# Tuning a minibinder against a four-helix bundle

The target was a four-helix bundle protein from Flavobacteriia, and the sequence used may represent one domain of it.

Target sequence: MSKAYDLEERLISFAADVVLVFDKPAKTYASKYYAEQLIRSSGSVSLNFSEFAGAGTEKDKINKLRIALKEIKECNNNLRIQLKAGLGDVKYLKKLQDEAEQIVRILVAIINKR

Starting design: PPNLNPEERERAVDQTNDIFYAGLTALGLGDLEAFERAAREVERYAKAMGLMLALRMAQKFMAFLLKRVEAR

A model of the two together, with the target as the first chain:
């Protein structure tokens, strides 16, 4: 299984885990607001990464990777804000934040290798 | 038209994601029929825009998410 395929599955799992954190808990406006932004950003990571896999030119590939990187950094920042503000399930949010950091490092490495 | 320029393709990916977001909202409200309608609309839209890889990713995501929600 290629490294690109492994990352595709991780991005799908990450986005699904994001949705499931927020299926139960958000009772405040702030928690709902950050959850909705996180869901949108996590979906965007996976869709832009899939477009990278199919892009024809190197310029297009790097552009899609940079968009995916921007979006996962936004996910990470969102999760850090929620953790600092005590919004939601701290244990589960920390798990997601750790995964987001790993995905950032992977995308940076892929971009730098090109 | 299948030959989108990069800006048009980016907007089409953004629209595909917006349809996902609507579907996720429906699933969160327990409205499985609306979720399935969103899945069909993603398929219709992504096919019309020539986003076959984004379509496959979207379909995998929605299937995986539905499975995870049903397991809860």
């Amino acid at each position: 299984m290629s490294k690109a395929y492994d990352l595709e599955e991780r991005l799908i799992s990450f986005a699904a885990d994001v949705v499931l954190v927020f299926d139960k808990p958000a009772k405040t406006y702030a928690s709902k607001y950050y959850a909705e932004q996180l869901i949108r950003s996590s979906g965007s990571v996976s869709l832009n990464f899939s477009e990278f896999a199919g892009a024809g030119t190197e310029k297009d590939k790097i552009n899609k990777l940079r968009i995916a990187l921007k979006e996962i950094k936004e996910c990470n920042n969102n999760l850090r804000i929620q953790l600092k503000a005590g919004l939601g399930d701290v244990k589960y949010l920390k798990k997601l934040q750790d995964e987001a950091e790993q995905i950032v490092r992977i995308l940076v490495a892929i971009i730098n290798k090109r | 038209p299948p030959n989108l320029n990069p800006e048009e393709r980016e907007r089409a990916v953004d629209q595909t994601n917006d349809i996902f977001y609507a579907g996720l909202t429906a699933l969160g409200l327990g409205d499985l029929e609306a979720f399935e309608r969103a899945a069909r609309e993603v398929e219709r839209y992504a096919k019309a825009m020539g986003l076959m890889l984004a379509l496959r990713m979207a379909q995998k995501f929605m299937a995986f998410l539905l499975k995870r929600v049903e397991a809860r």

The starting design, a 72-residue minibinder, could not be placed on the target with any certainty. All structures and binding effects described here were computed, not measured.

Each candidate carried one mutation and was compared with the current lead, the best design up to that point. A mutation was carried forward only if its candidate became the lead. Target residues are always labelled as such, and all others belong to the binder.

## L24V

The first candidate shortened L24, in helix 1, to valine. Without a reliable pose, the leucine's partners were unknown. L24V was predicted to leave the binder about as potent as the starting design, which remained the lead. The placement was still uncertain, so contacts offered no explanation.

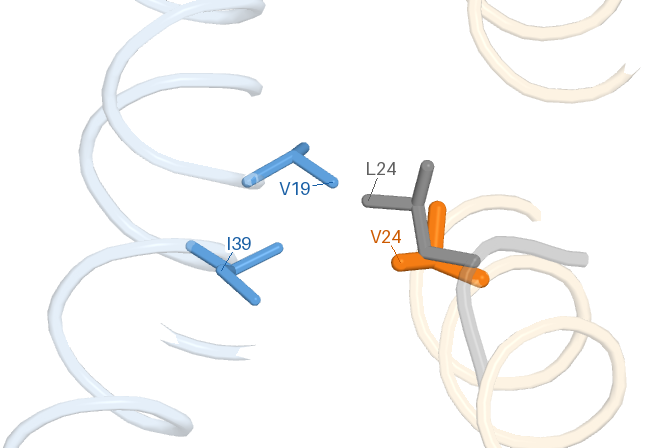
L24V near target V19 and I39, with the old side chain in gray, the new one in orange and target residues in blue. Each close-up shows one of several predicted models, with close polar atoms joined by dashes; a bond that most other predictions lack is treated as absent in the text.

## M57S

M57, in helix 3, also had no assignable partners when it was replaced by a small, polar serine. The computed consequence for complex formation was negligible, and the lead stayed. Neither design docked convincingly, so the tie said little about what this position needed.

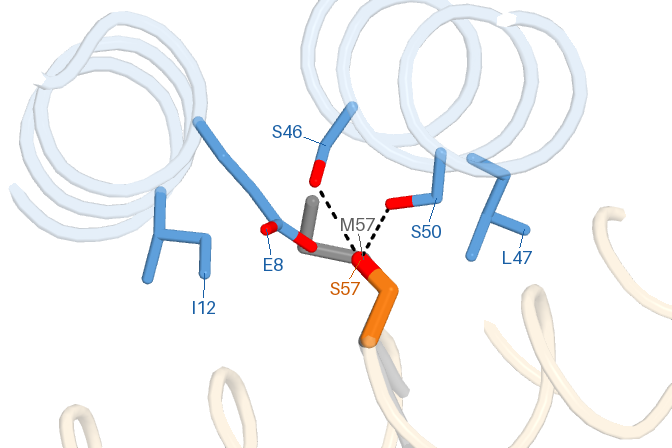
M57S with target E8, I12, S46, L47 and S50.

## L65A

L65, another helix 3 residue of unknown contacts, was trimmed to alanine. The model expected binding to rise sharply, and this candidate became the current lead. The binder now took a well-defined position, with A65 just grazing target A16 and V19. Leucine had probably been too bulky to let the helix settle against that surface.

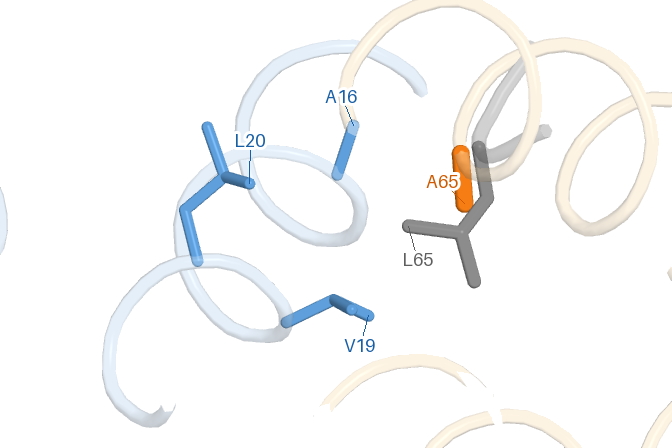
L65A with target A16, V19 and L20.

## E10Q

In helix 1, E10 rested against target I67 before it was changed to glutamine. E10Q was predicted to make the binder more potent, and it joined L65A in the lead. Q10 kept that contact and added hydrogen bonds to target N48 and K64. An amide can both donate and accept hydrogen bonds, which may have suited this site better than a carboxylate.

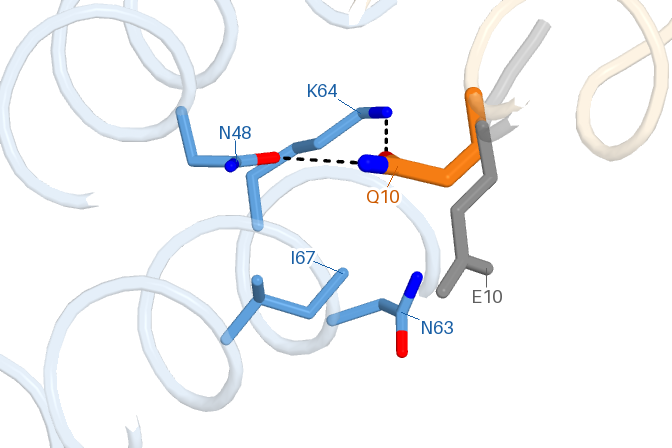
E10Q with target N48, N63, K64 and I67.

## N17E

N17, in helix 1, hydrogen-bonded to the backbone of target R40 and S44 and lay against target G43, S44 and L47. Changing it to glutamate brought a large computed loss in complex formation. E17 still touched target S44 and L47 and hydrogen-bonded to the serine, but the backbone bonds vanished. Q10 also lost target I67, and T16 lost target L47. A longer, charged side chain with no donor group apparently fitted poorly so near the backbone.

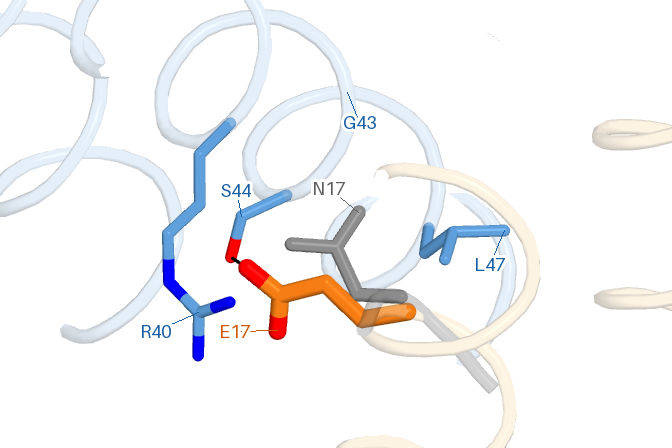
N17E with target R40, G43, S44 and L47.

## T25L

T25, which met target F22 and E36 from helix 1, became leucine. The model expected binding to fall. L25 touched the same residues, so the contacts did not account for the decline.

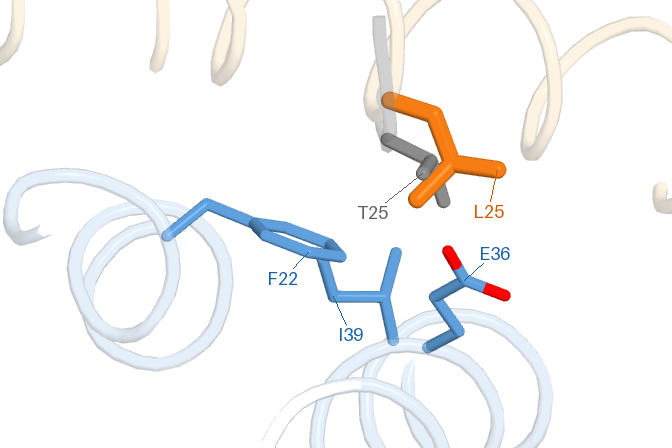
T25L with target F22, E36 and I39.

## N17L

This candidate replaced N17, with its bonds to the target backbone, by the similarly sized but nonpolar leucine. N17L was predicted to render the binder far less potent than the current lead. L17 fitted against target R40, G43, S44 and L47 without hydrogen bonding. Elsewhere, P6 reached target D60 and T25 left target E36. Together with N17E, this suggested that packing could not substitute for asparagine's backbone bonds.

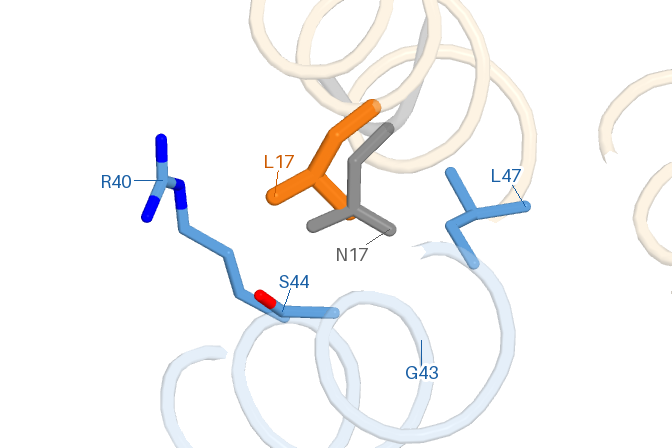
N17L with target R40, G43, S44 and L47.

## M57F

In the docked lead, M57 nestled among target E8, I12, S46, L47 and S50. Exchanging it for phenylalanine had a steep modelled cost for complex formation. Both F57 and F20 were out of contact with target L47, although R72 picked up target L20. A rigid ring probably could not follow the contours that flexible methionine filled.

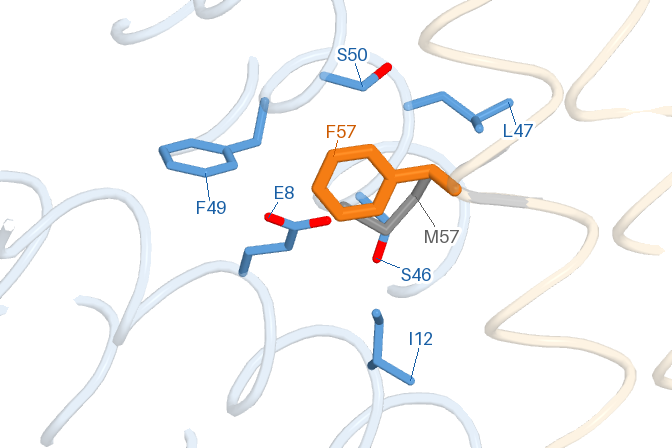
M57F with target E8, I12, S46, L47, F49 and S50.

## V13Y

V13, a helix 1 residue leaning on target E51, was enlarged to tyrosine. The model expected binding to fall sharply. The binder no longer had a dependable pose, perhaps because the ring needed more room than the interface allowed.

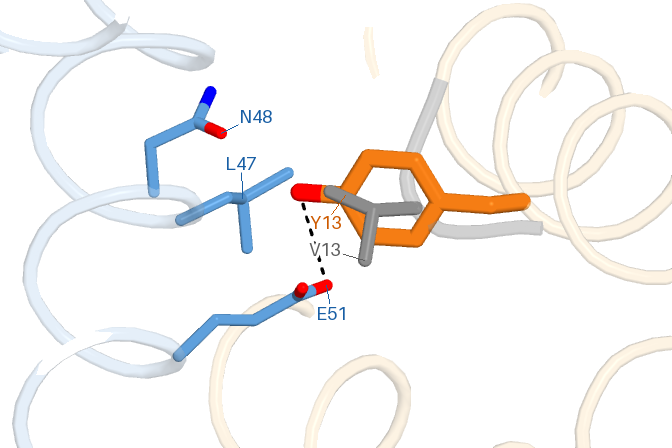
V13Y with target L47, N48 and E51.

## L51M

The binder's loop residue L51, which only brushed target E51, became methionine. L51M was predicted to make the binder less potent. M51 made fuller contact with target E51, which did not explain the loss but showed that more contact need not help.

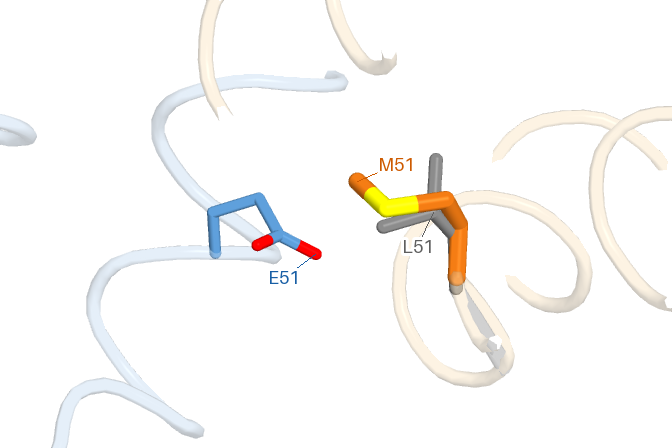
L51M with target E51.

## F61Y

F61, in helix 3, sat against target A15 and S46, and tyrosine added a hydroxyl to its ring. Computed complex formation showed little difference, so the lead kept phenylalanine. Y61 had the same partners, suggesting that the hydroxyl was tolerated without contributing.

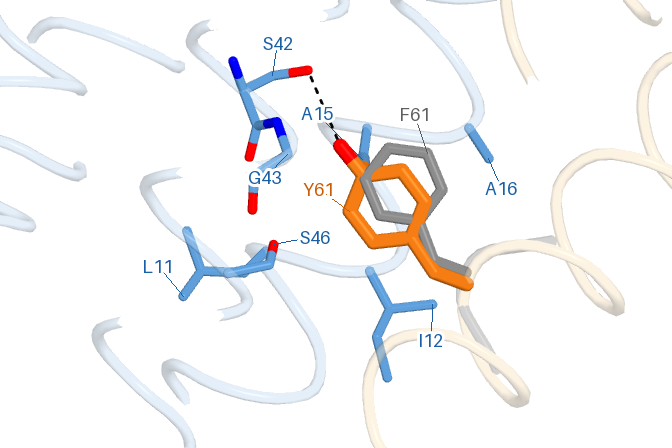
F61Y with target residues including I12, A15, G43 and S46.

## F61K

Lysine next replaced the same ring beside target A15 and S46. For F61K, the model expected weaker binding. K61 kept those neighbours, reached target I12, and hydrogen-bonded to target S46 and the backbone of target G43, while F20 lost target L47. The cost of stripping water from a charged group may have outweighed the new bonds.

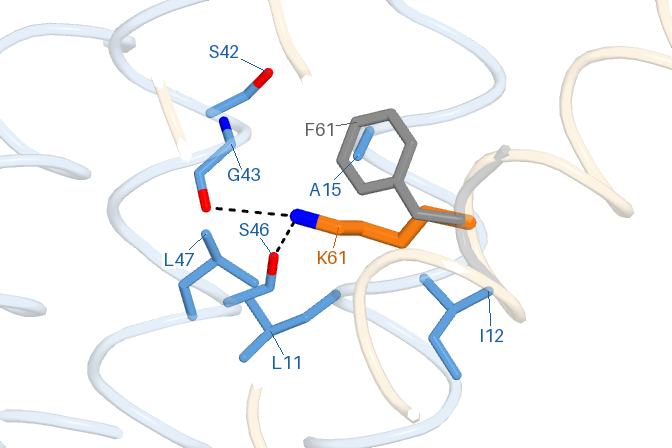
F61K with target residues including I12, A15, G43, S46 and L47.

## A54T

A54, in helix 3, made glancing contact with target L47, S50 and E51. Threonine here was predicted to leave the binder about equally potent, and it was not retained. T54 pressed against target L47 and hydrogen-bonded to target E51. That bond may merely have replaced bonds to water.

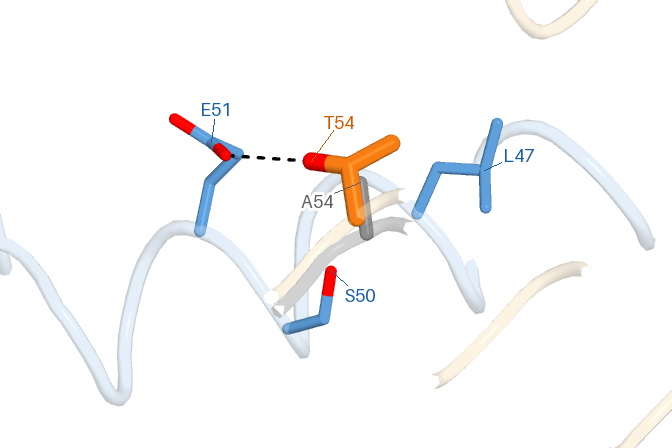
A54T with target L47, S50 and E51.

## K60E

K60, in helix 3, formed salt bridges with target E8 and E9 and lay along target I12. Reversing its charge with glutamate produced a computed loss in complex formation. E60 gave up those contacts and placed a negative charge near target E8, most likely turning attraction into repulsion.

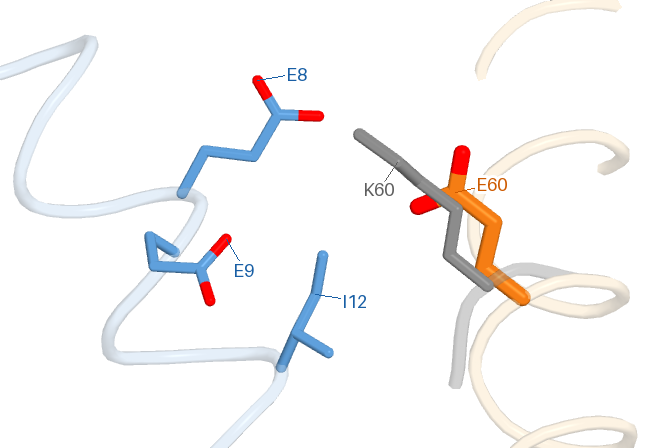
K60E with target E8, E9 and I12.

## R68K

Further along helix 3, R68 formed a salt bridge with target D17 and touched target L20. With lysine in its place, the model expected binding to hold, and the lead was unchanged. K68 preserved both interactions, so a long, positive side chain seemed sufficient.

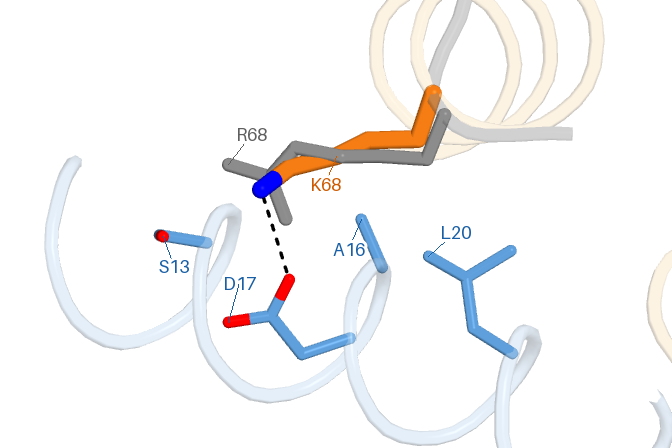
R68K with target S13, A16, D17 and L20.

## M57Y

Tyrosine was tried in place of M57, amid target E8, I12, S46, L47 and S50. M57Y was predicted to render the binder much less potent. Y57 hydrogen-bonded to target E8 but kept contact only with that residue and target S50. Although V13 gained target L47, F20 lost it, N17 lost target G43 and T25 lost target F22. As with phenylalanine, an ill-fitting ring appeared to disturb helix 1 as well.

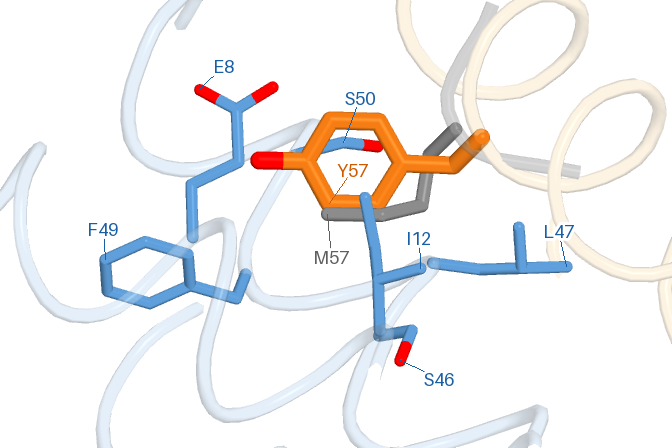
M57Y with target E8, I12, S46, L47, F49 and S50.

## Y21M

Y21, in helix 1, lay across target I39 and R40. The modelled consequence of changing it to methionine was a large loss in complex formation. M21 retained only target R40. T25 came away from target F22 and E36, and L29 from target F22, while F61 gained target V19. The tyrosine may have helped seat this end of the helix.

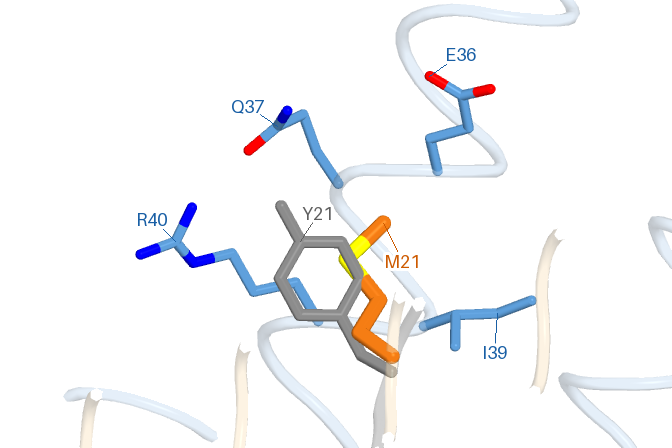
Y21M with target E36, Q37, I39 and R40.

## Y21W

Tryptophan offered a larger aromatic group where Y21 met target I39 and R40. The model expected binding to drop steeply. W21 kept both partners and R72 gained target L20, so the contacts left the loss unexplained. Tyrosine's particular shape or its hydroxyl may have mattered.

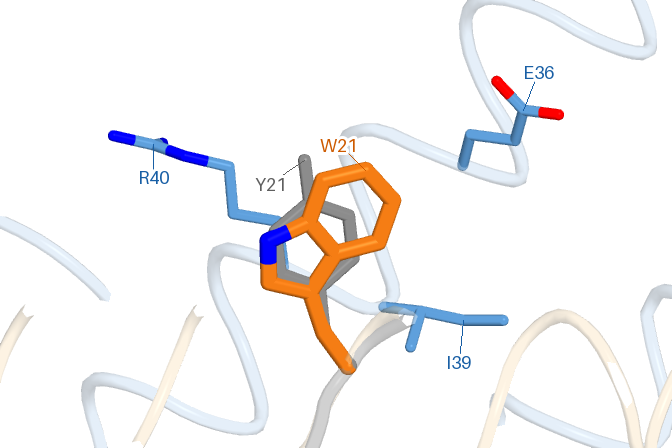
Y21W with target E36, I39 and R40.

## F61I

F61, still against target A15 and S46, became the smaller, branched isoleucine. F61I was predicted to make the binder more potent, and this candidate took the lead. I61 kept target A15 and traded target S46 for target I12. Lysine had also reached that isoleucine, so the benefit probably came from meeting a nonpolar patch with a compact, uncharged side chain.

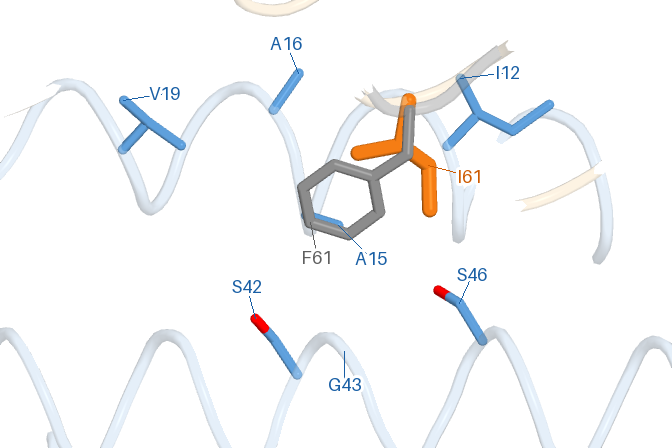
F61I with target residues including I12, A15, A16, V19 and S46.

## L65A/E10Q/F61I

The best design overall combined L65A/E10Q/F61I. It had a confidently modelled interface and was predicted to bind far better than the starting design.

Final sequence: PPNLNPEERQRAVDQTNDIFYAGLTALGLGDLEAFERAAREVERYAKAMGLMLALRMAQKIMAFALKRVEAR

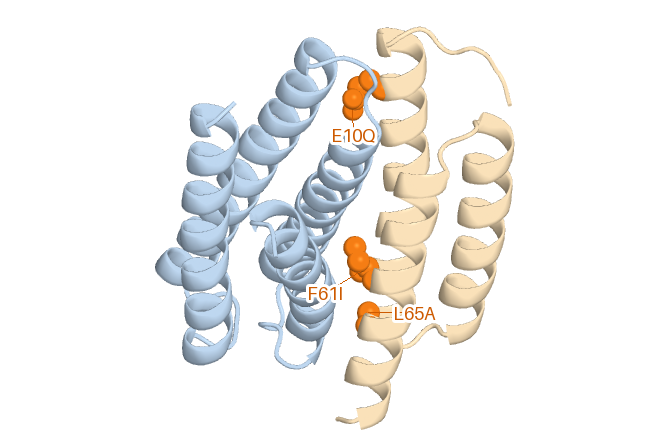
The final complex, with the target in pale blue, the binder in pale orange and the side chains changed by L65A/E10Q/F61I as orange spheres.

## What this target wants from a binder

The predictions favored an interface carried by binder helices 1 and 3. On helix 1, they preferred glutamine at position 10, hydrogen-bonding to target N48 and K64, asparagine at 17, bonding to the target backbone, and tyrosine at 21, over target I39 and R40. The compact V13 and T25 fared better than larger replacements. T16 and F20 covered target L47, while L24, L27 and L29 lined the nonpolar surface of target V19, F22 and I39, though none of these was varied in a docked design.

On helix 3, the predictions favored flexible methionine at 57, a compact hydrophobic residue at 61 and a small one at 65, facing the surface around target I12, A15 and A16. Positive side chains suited position 60, opposite target E8, and position 68, opposite target D17, where arginine and lysine did about equally well. L53 and F64 added packing, and R9 and R72 formed salt bridges with target E51 and D23 respectively, but their importance went untested.

The model argued most strongly against aromatic rings at 13 or 57, leucine's bulk at 65, and the replacements tried for N17 and Y21. It also disfavored a negative charge at 60, lysine at 61, leucine at 25 and methionine at 51, even where the new side chain kept or added contacts.